# Mutating an antibody Fv against Neuritin-A

The target was Neuritin-A from Xenopus laevis: TGKCDAVFKGLSDCMLTLGDKVANYPQDLEEKKNLDTICSYWDDFHVCTVTALADCQEGAADIWEKLKRQSKNLNIQGSLFELCPGS

The starting Fv, numbered sequentially along each chain, was: VH: QITLKESGPTLVKPTQTLTLTCTFSGFSLSTSGVAVSWIRQPPGKALEWLALIHYSDIKANNPSLKSRLTVTKDTSKNQVVLTMTNMDPVDTATYYCARNIHRPALAYWGQGTLVTVSS VL: DIQMTQSPSSLSTSVGDRVTITCRASQGIVYFLAWYQQKPGKAPKLLIYEASSLQSGVASRFSGSGSGTDFTFTISSLQPEDVATYFCQQNLVAPFTFGQGTKLEIK

The two are predicted to dock like this:
Amino acid sequence: TGKCDAVFKGLSDCMLTLGDKVANYPQDLEEKKNLDTICSYWDDFHVCTVTALADCQEGAADIWEKLKRQSKNLNIQGSLFELCPGS
Amino acid sequence: QITLKESGPTLVKPTQTLTLTCTFSGFSLSTSGVAVSWIRQPPGKALEWLALIHYSDIKANNPSLKSRLTVTKDTSKNQVVLTMTNMDPVDTATYYCARNIHRPALAYWGQGTLVTVSS
Amino acid sequence: DIQMTQSPSSLSTSVGDRVTITCRASQGIVYFLAWYQQKPGKAPKLLIYEASSLQSGVASRFSGSGSGTDFTFTISSLQPEDVATYFCQQNLVAPFTFGQGTKLEIK
Repeated sequence: TGKCDAVFKGLSDCMLTLGDKVANYPQDLEEKKNLDTICSYWDDFHVCTVTALADCQEGAADIWEKLKRQSKNLNIQGSLFELCPGS
Repeated sequence: QITLKESGPTLVKPTQTLTLTCTFSGFSLSTSGVAVSWIRQPPGKALEWLALIHYSDIKANNPSLKSRLTVTKDTSKNQVVLTMTNMDPVDTATYYCARNIHRPALAYWGQGTLVTVSS
Repeated sequence: DIQMTQSPSSLSTSVGDRVTITCRASQGIVYFLAWYQQKPGKAPKLLIYEASSLQSGVASRFSGSGSGTDFTFTISSLQPEDVATYFCQQNLVAPFTFGQGTKLEIK
């Protein structure tokens, strides 16, 4: 019921959107054009989270650490944290 | 090859509305993952992030200035426009537009334009 | 807002010396920190993103480390062209706040 309650919903929506985009994409990450596209979805995710975190900055790091741990369990999202360094 | 350039008035009176245009080349705001940000720097002071607009039309504004800021884009002209209402002398700063890489970090910056707010 | 505190505020040292600048966030920012170089009259130049990743085209003498709240930027061997002001920036949550800067000079 506080502002931070809405943040979890907003971030969950961002994660679902990322997951949908990745799932609707050819799952061959070995091609450079495929990687560029996947990394653009990662950039979209970050912008999405900016809106979700606007009202609750104090818990942002904890939320991101949870997202990072969850992304490692899904491989693709953990790979995105390391795979898309801007190179 | 990626370039950005800020344009608009350099002198504005208090209470007036500032409109700045960022014109860029070497990329398009129709390209997935691209966002353009506005940043300002008062003389001798730290940089202050103001806003961004994403290729998908998602926007974010600095909460301390949210009611004063509007950011829009014209993809066909390769332009992003910042509008800031009710200007005050404390808003005197160099205003920059900048583009992200594949992460939120800002790798490509315009040269900046100094906007002075005085009577 | 997350405040970013840099130290030292200024630094004067010799060509070839190792330079270390620190940046502390008022809240944890994981690794969402960038370092910029700014020369007088010029826009900032991105050097390091995500705490430790070197931006394309940036010399290897520049490096960054840290996570959470404490971050370090290092120039392994200072060159004359490195005279500038250096800023950190967090980009975990808006507003993406910058440090106040560290002015680096050569003796």

All structures and binding changes described here were computed, not measured.

## 1. Heavy-chain H54N and H102Y

Scoring of heavy-chain H54N and H102Y placed predicted binding below that of the starting design, which remained the incumbent. Histidines gave way to a smaller amide in CDR-H2 and a larger aromatic ring in CDR-H3. Neither Fv could be placed reliably on the target, so contacts could not explain the decline.

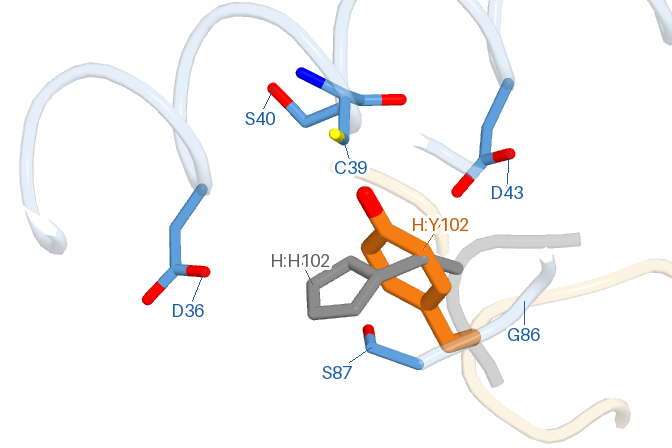
Heavy-chain H102Y near target Ser40, Asp43 and Ser87, with the old side chain gray, the new one orange and target residues blue. The close-ups each come from a single predicted structure, whose polar contacts are dashed; the text counts only contacts that most of the models share.

## 2. Light-chain Q27R

In terms of predicted binding, light-chain Q27R was neither a gain nor a loss. It added a positive charge to CDR-L1, but the binding geometry stayed uncertain, and the mutation was dropped.

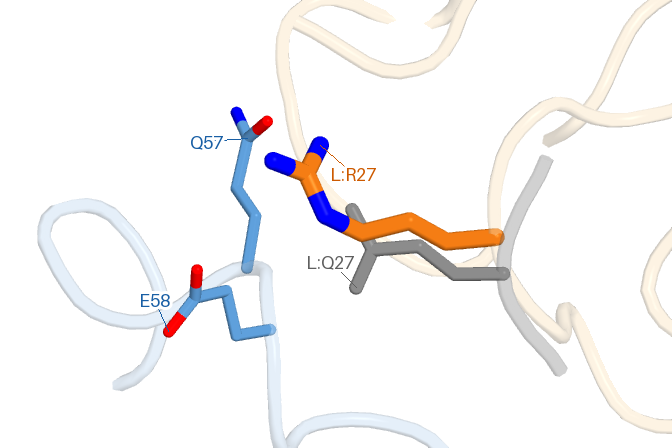
Light-chain Q27R beside target Gln57 and Glu58.

## 3. Heavy-chain P104V

Carrying heavy-chain P104V, the Fv was predicted to bind better and became the incumbent. A credible pose emerged, with Val104 of CDR-H3 resting against target His46. Proline restricts the backbone, so replacing it may have let the loop settle while retaining a small nonpolar side chain.

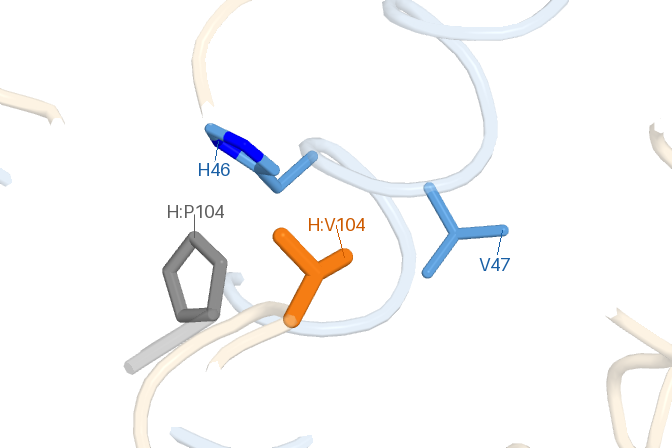
Heavy-chain P104V beside target His46 and Val47.

## 4. Light-chain V30W and A94S

The modelled interface after light-chain V30W and A94S was plausibly far less stable. Val30 in CDR-L1 had nestled against target Ala61 and Trp64, while the backbone of Ala94 in CDR-L3 had hydrogen-bonded to target Gln57. The mutant had no dependable pose and was discarded. Tryptophan may have been too bulky here, although the serine could also have contributed.

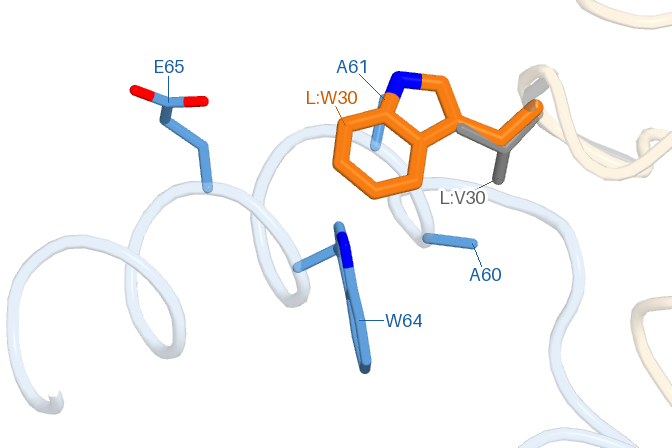
Light-chain V30W near target Ala61 and Trp64, with the old binder laid onto the new pose.

## 5. Heavy-chain H54N and light-chain Y31D

Scoring placed heavy-chain H54N with light-chain Y31D above the incumbent in predicted binding, and both were carried forward. In CDR-L1, Tyr31 had only grazed target Trp64 and Phe81, whereas Asp31 formed a salt bridge with target Lys68. Heavy-chain Asn54 kept the histidine's contact with target Val47 but lost its hydrogen bond and packing with Asp44.

Trading an underused ring for a complementary charge may have helped, but neither mutation was tested alone.

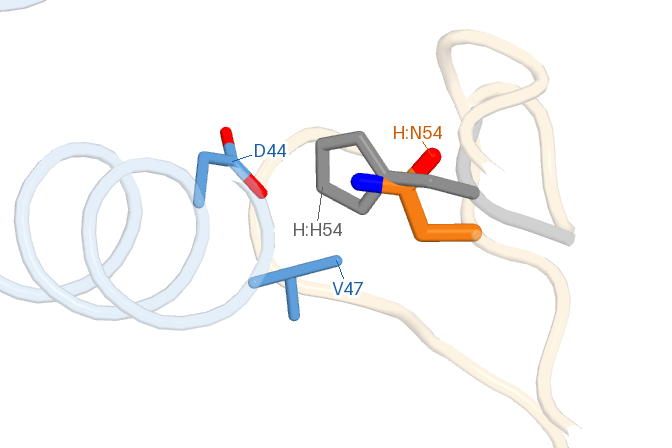
Heavy-chain H54N beside target Asp44 and Val47.

## 6. Light-chain G28K and L92V

For predicted binding, light-chain G28K with L92V was neither an advance nor a setback, and the incumbent stayed. Lys28 in CDR-L1 merely brushed target Ala61, as glycine had. In CDR-L3, the shorter Val92 lost leucine's packing against target Ala60 and Ala61 but still met Trp64, adding a backbone hydrogen bond there that perhaps compensated.

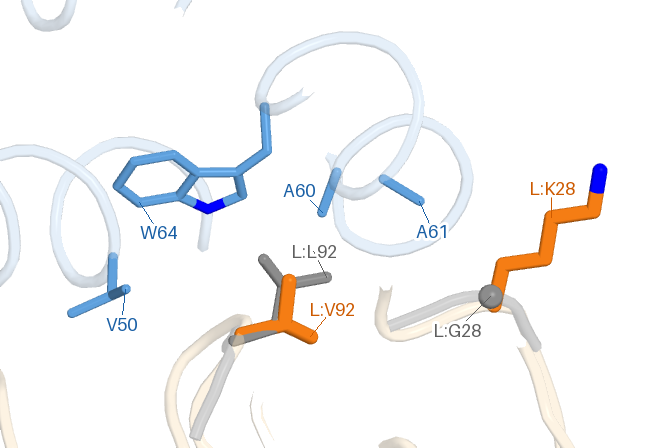
Light-chain L92V and G28K with target Ala60, Ala61 and Trp64.

## 7. Heavy-chain T31E and light-chain F96L

With heavy-chain T31E and light-chain F96L, the Fv was expected to bind better, and this mutant became the incumbent. Neither threonine nor glutamate at the CDR-H1 position made lasting contact, and Leu96 in CDR-L3 lay against target Val50 as phenylalanine had.

Those direct contacts did not explain the gain. A subtle reseating may have, since heavy-chain Arg103 and Val104 gained packing against target His46 and Val47, respectively, and light-chain Val30 against target Trp64.

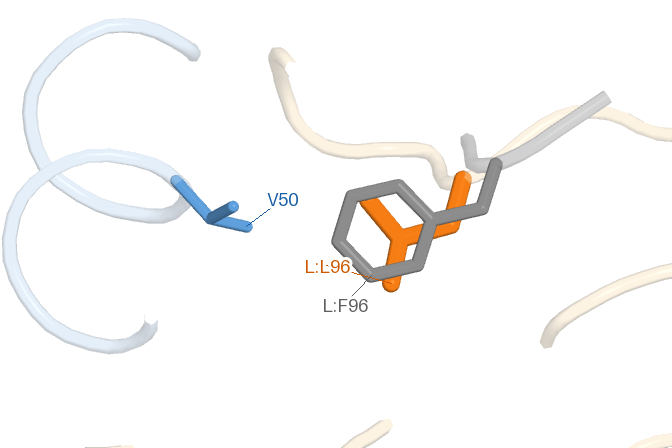
Light-chain F96L beside target Val50.

## 8. Heavy-chain A60T

After heavy-chain A60T, the computed interface was plausibly as stable as before. Ala60 in CDR-H2 had leaned on target Thr51, and threonine hydrogen-bonded to it instead. A hydroxyl must give up water to make such a bond, which may explain the even trade. Alanine was retained.

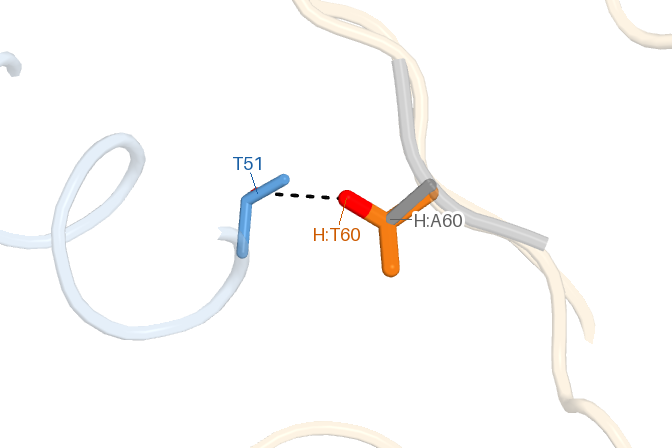
Heavy-chain A60T beside target Thr51.

## 9. Heavy-chain K59R and R103A

Scoring of heavy-chain K59R and R103A put predicted binding level with the incumbent, and neither was kept. Arg59 in CDR-H2, like lysine, scarcely reached target Thr51. Ala103 in CDR-H3 preserved arginine's contact with target His46 and added a backbone hydrogen bond to Asp43, suggesting that the long, charged side chain was dispensable.

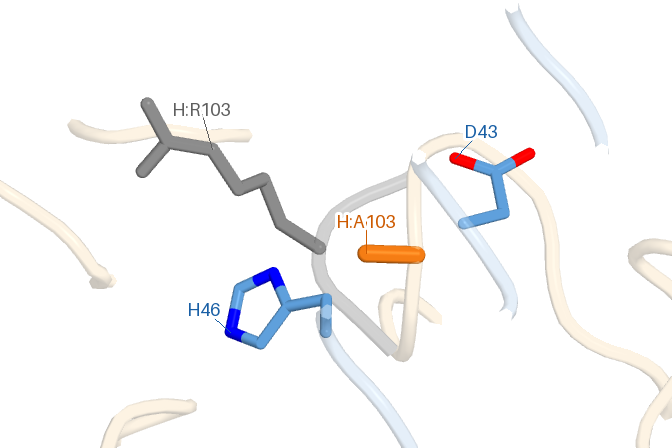
Heavy-chain R103A beside target Asp43 and His46.

## 10. Heavy-chain Y55R and light-chain V93F

In terms of modelled binding, heavy-chain Y55R with light-chain V93F made little difference, so the incumbent stood. Tyr55 in CDR-H2 had hydrogen-bonded to target Lys21 and Asp44. Arginine formed a salt bridge with Asp44 but brought positive charge close to Lys21, possibly cancelling the benefit. In CDR-L3, Phe93 kept valine's contacts with target Leu53 and Gln57 while exchanging Ala54 for Ala60.

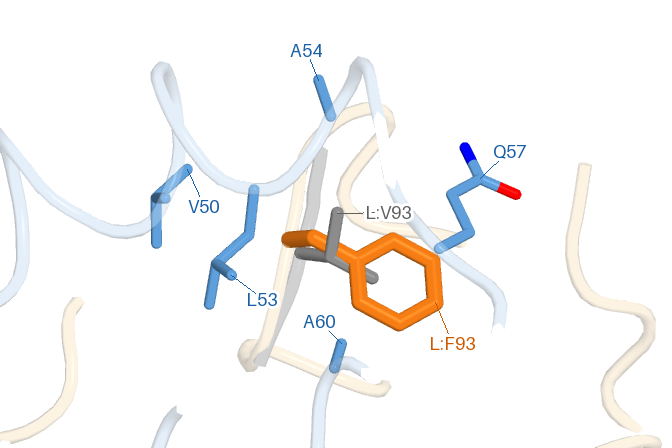
Light-chain V93F among target Leu53, Ala54, Gln57 and Ala60.

## 11. Heavy-chain R103Y and light-chain Q27S

Carrying heavy-chain R103Y and light-chain Q27S, the Fv was predicted to bind worse and was set aside. Tyr103 still met target His46 and added hydrogen bonds to Trp42 and, through its backbone, Asp43. However, the shorter Ser27 lost glutamine's hydrogen bond to the backbone of target Gln57, and heavy-chain Val104 and light-chain Val30 lost packing against target Val47 and Trp64. These losses may have outweighed the new bonds.

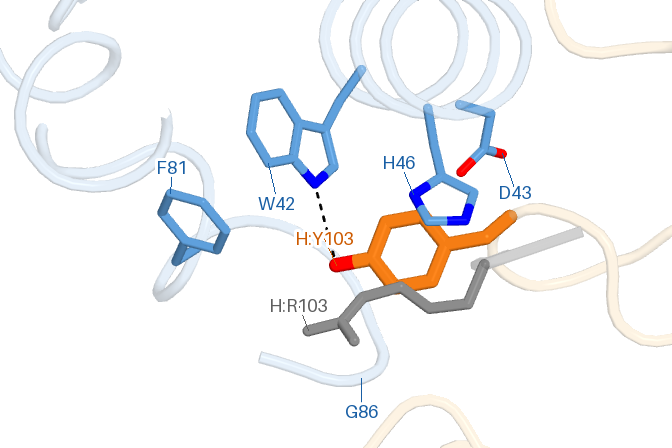
Heavy-chain R103Y among target Trp42, Asp43 and His46.

## 12. Heavy-chain Y55W

The predicted interface after heavy-chain Y55W was plausibly no more or less stable, and tyrosine stayed. Tryptophan preserved the packing and hydrogen bond with target Asp44 but lacked the bond to Lys21. Either aromatic hydrogen-bond donor seemed to suit the aspartate, though contacts gained elsewhere may have masked a cost.

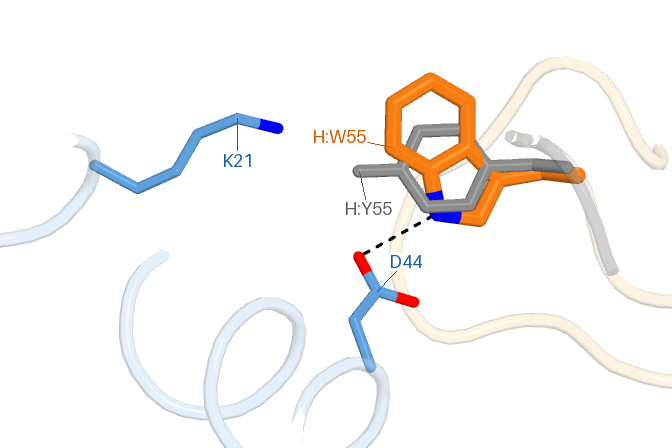
Heavy-chain Y55W beside target Lys21 and Asp44.

## 13. Heavy-chain L52F and R103N

Scoring of heavy-chain L52F and R103N placed expected binding below the incumbent, and both were dropped. Leu52 in CDR-H2 had skimmed target Val47 and Thr51, whereas phenylalanine pressed against Val47 and Val50. Asn103 kept the packing with target His46 and added hydrogen bonds to His46 and Asp43.

These local gains left the decline unexplained. The cost perhaps lay elsewhere, as heavy-chain His102 lost packing with target Pro85, and light-chain Val30 with target Trp64.

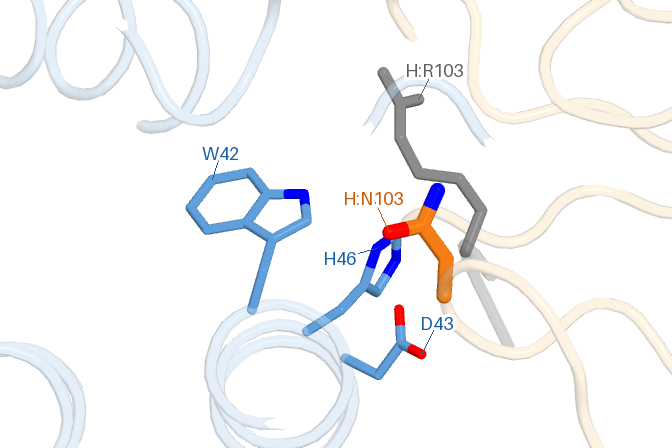
Heavy-chain R103N among target Trp42, Asp43 and His46.

## 14. Heavy-chain A35V and light-chain V93I

In computed binding, heavy-chain A35V with light-chain V93I was a step backward and was not adopted. Val35 in CDR-H1 packed against target Val47, which alanine had hardly reached, and light-chain Ile93 traded target Ala54 for Ala60. Meanwhile, heavy-chain Val104 and His102 lost packing with target Val47 and Pro85. The added bulk may have displaced CDR-H3, though neither mutation could be singled out.

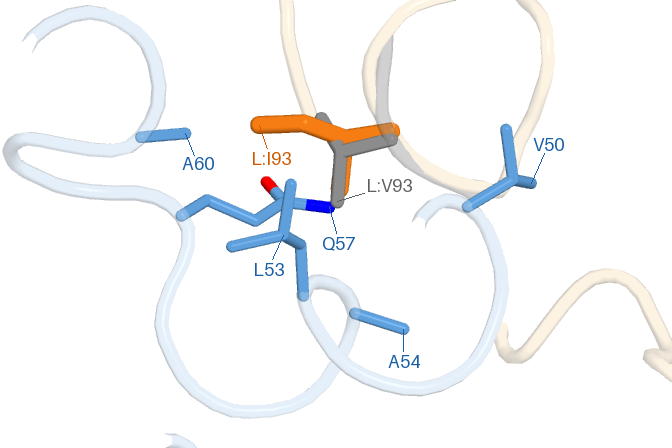
Light-chain V93I among target Leu53, Ala54, Gln57 and Ala60.

## 15. Heavy-chain N54F

Bearing heavy-chain N54F, the Fv was predicted to bind far worse, so asparagine remained. Asn54 had rested on target Val47, and phenylalanine contacted Asp44 as well. Heavy-chain Ser32 lost its hold on target Ser40 and Tyr41, and heavy-chain Ile58 on target Cys48.

The original histidine had also lain against that aspartate but could hydrogen-bond to it. Phenylalanine may have shielded the charge from water without offering a polar partner.

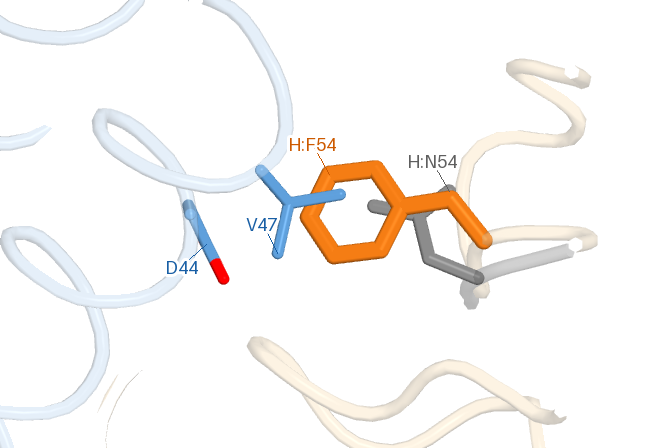
Heavy-chain N54F beside target Asp44 and Val47.

## 16. Heavy-chain G33I and light-chain F32H

Following heavy-chain G33I and light-chain F32H, the modelled interface was plausibly about as stable, and the incumbent held. In CDR-H1, Ile33 replaced glycine's backbone hydrogen bond to target Asp44 with packing against Lys21, Ser40, Tyr41 and Asp44. In CDR-L1, His32 kept phenylalanine's contact with target Trp64 and hydrogen-bonded to it, but lost target His46. The exchanges apparently balanced.

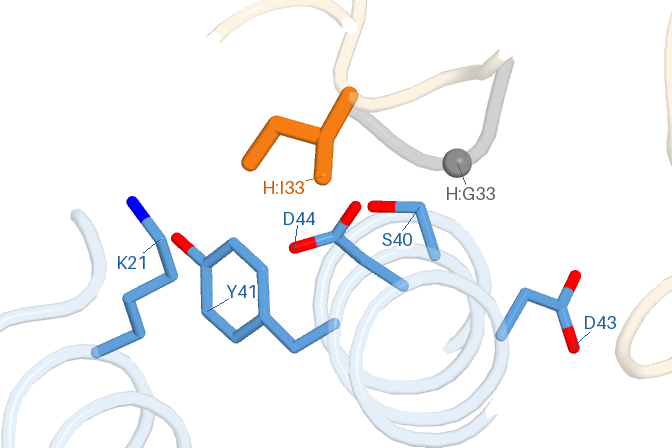
Heavy-chain G33I among target Lys21, Ser40, Tyr41 and Asp44.

## The resulting Fv and what the predictions favored

The best design was mutant 7, carrying heavy-chain T31E, H54N and P104V with light-chain Y31D and F96L. It was predicted to bind far better than the start, with moderate confidence in its interface.

Its sequence was: VH: QITLKESGPTLVKPTQTLTLTCTFSGFSLSESGVAVSWIRQPPGKALEWLALINYSDIKANNPSLKSRLTVTKDTSKNQVVLTMTNMDPVDTATYYCARNIHRVALAYWGQGTLVTVSS VL: DIQMTQSPSSLSTSVGDRVTITCRASQGIVDFLAWYQQKPGKAPKLLIYEASSLQSGVASRFSGSGSGTDFTFTISSLQPEDVATYFCQQNLVAPLTFGQGTKLEIK

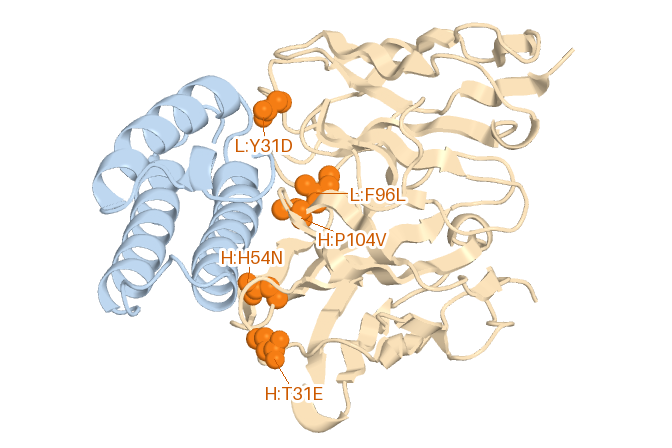
The final complex, with the target pale blue, the binder pale orange and side chains that differ from the start as orange spheres.

The predictions favored compact nonpolar side chains along the target's helices. Heavy-chain Val104, the only substitution shown to help on its own, met target His46 and Val47. Light-chain Leu96 covered target Val50, while light-chain Val30, Leu92 and Val93, joined by aromatic Phe32, covered the patch around target Leu53, Ala61 and Trp64.

Polar sites appeared to want hydrogen-bond partners: heavy-chain Ser32 for target Ser40, heavy-chain His102 for target Asp43, heavy-chain Tyr55 or tryptophan for target Asp44, and light-chain Gln27 and the Ala94 backbone for target Gln57. Light-chain Asp31 could pair with target Lys68, although that bridge was not a steady feature of the final model.

The models argued most clearly against phenylalanine at heavy-chain position 54, where small, polar asparagine fared far better, and less certainly against tryptophan at light-chain position 30. Extra contacts alone did not reliably improve predicted binding, especially when existing packing against target Val47 or Trp64 was lost.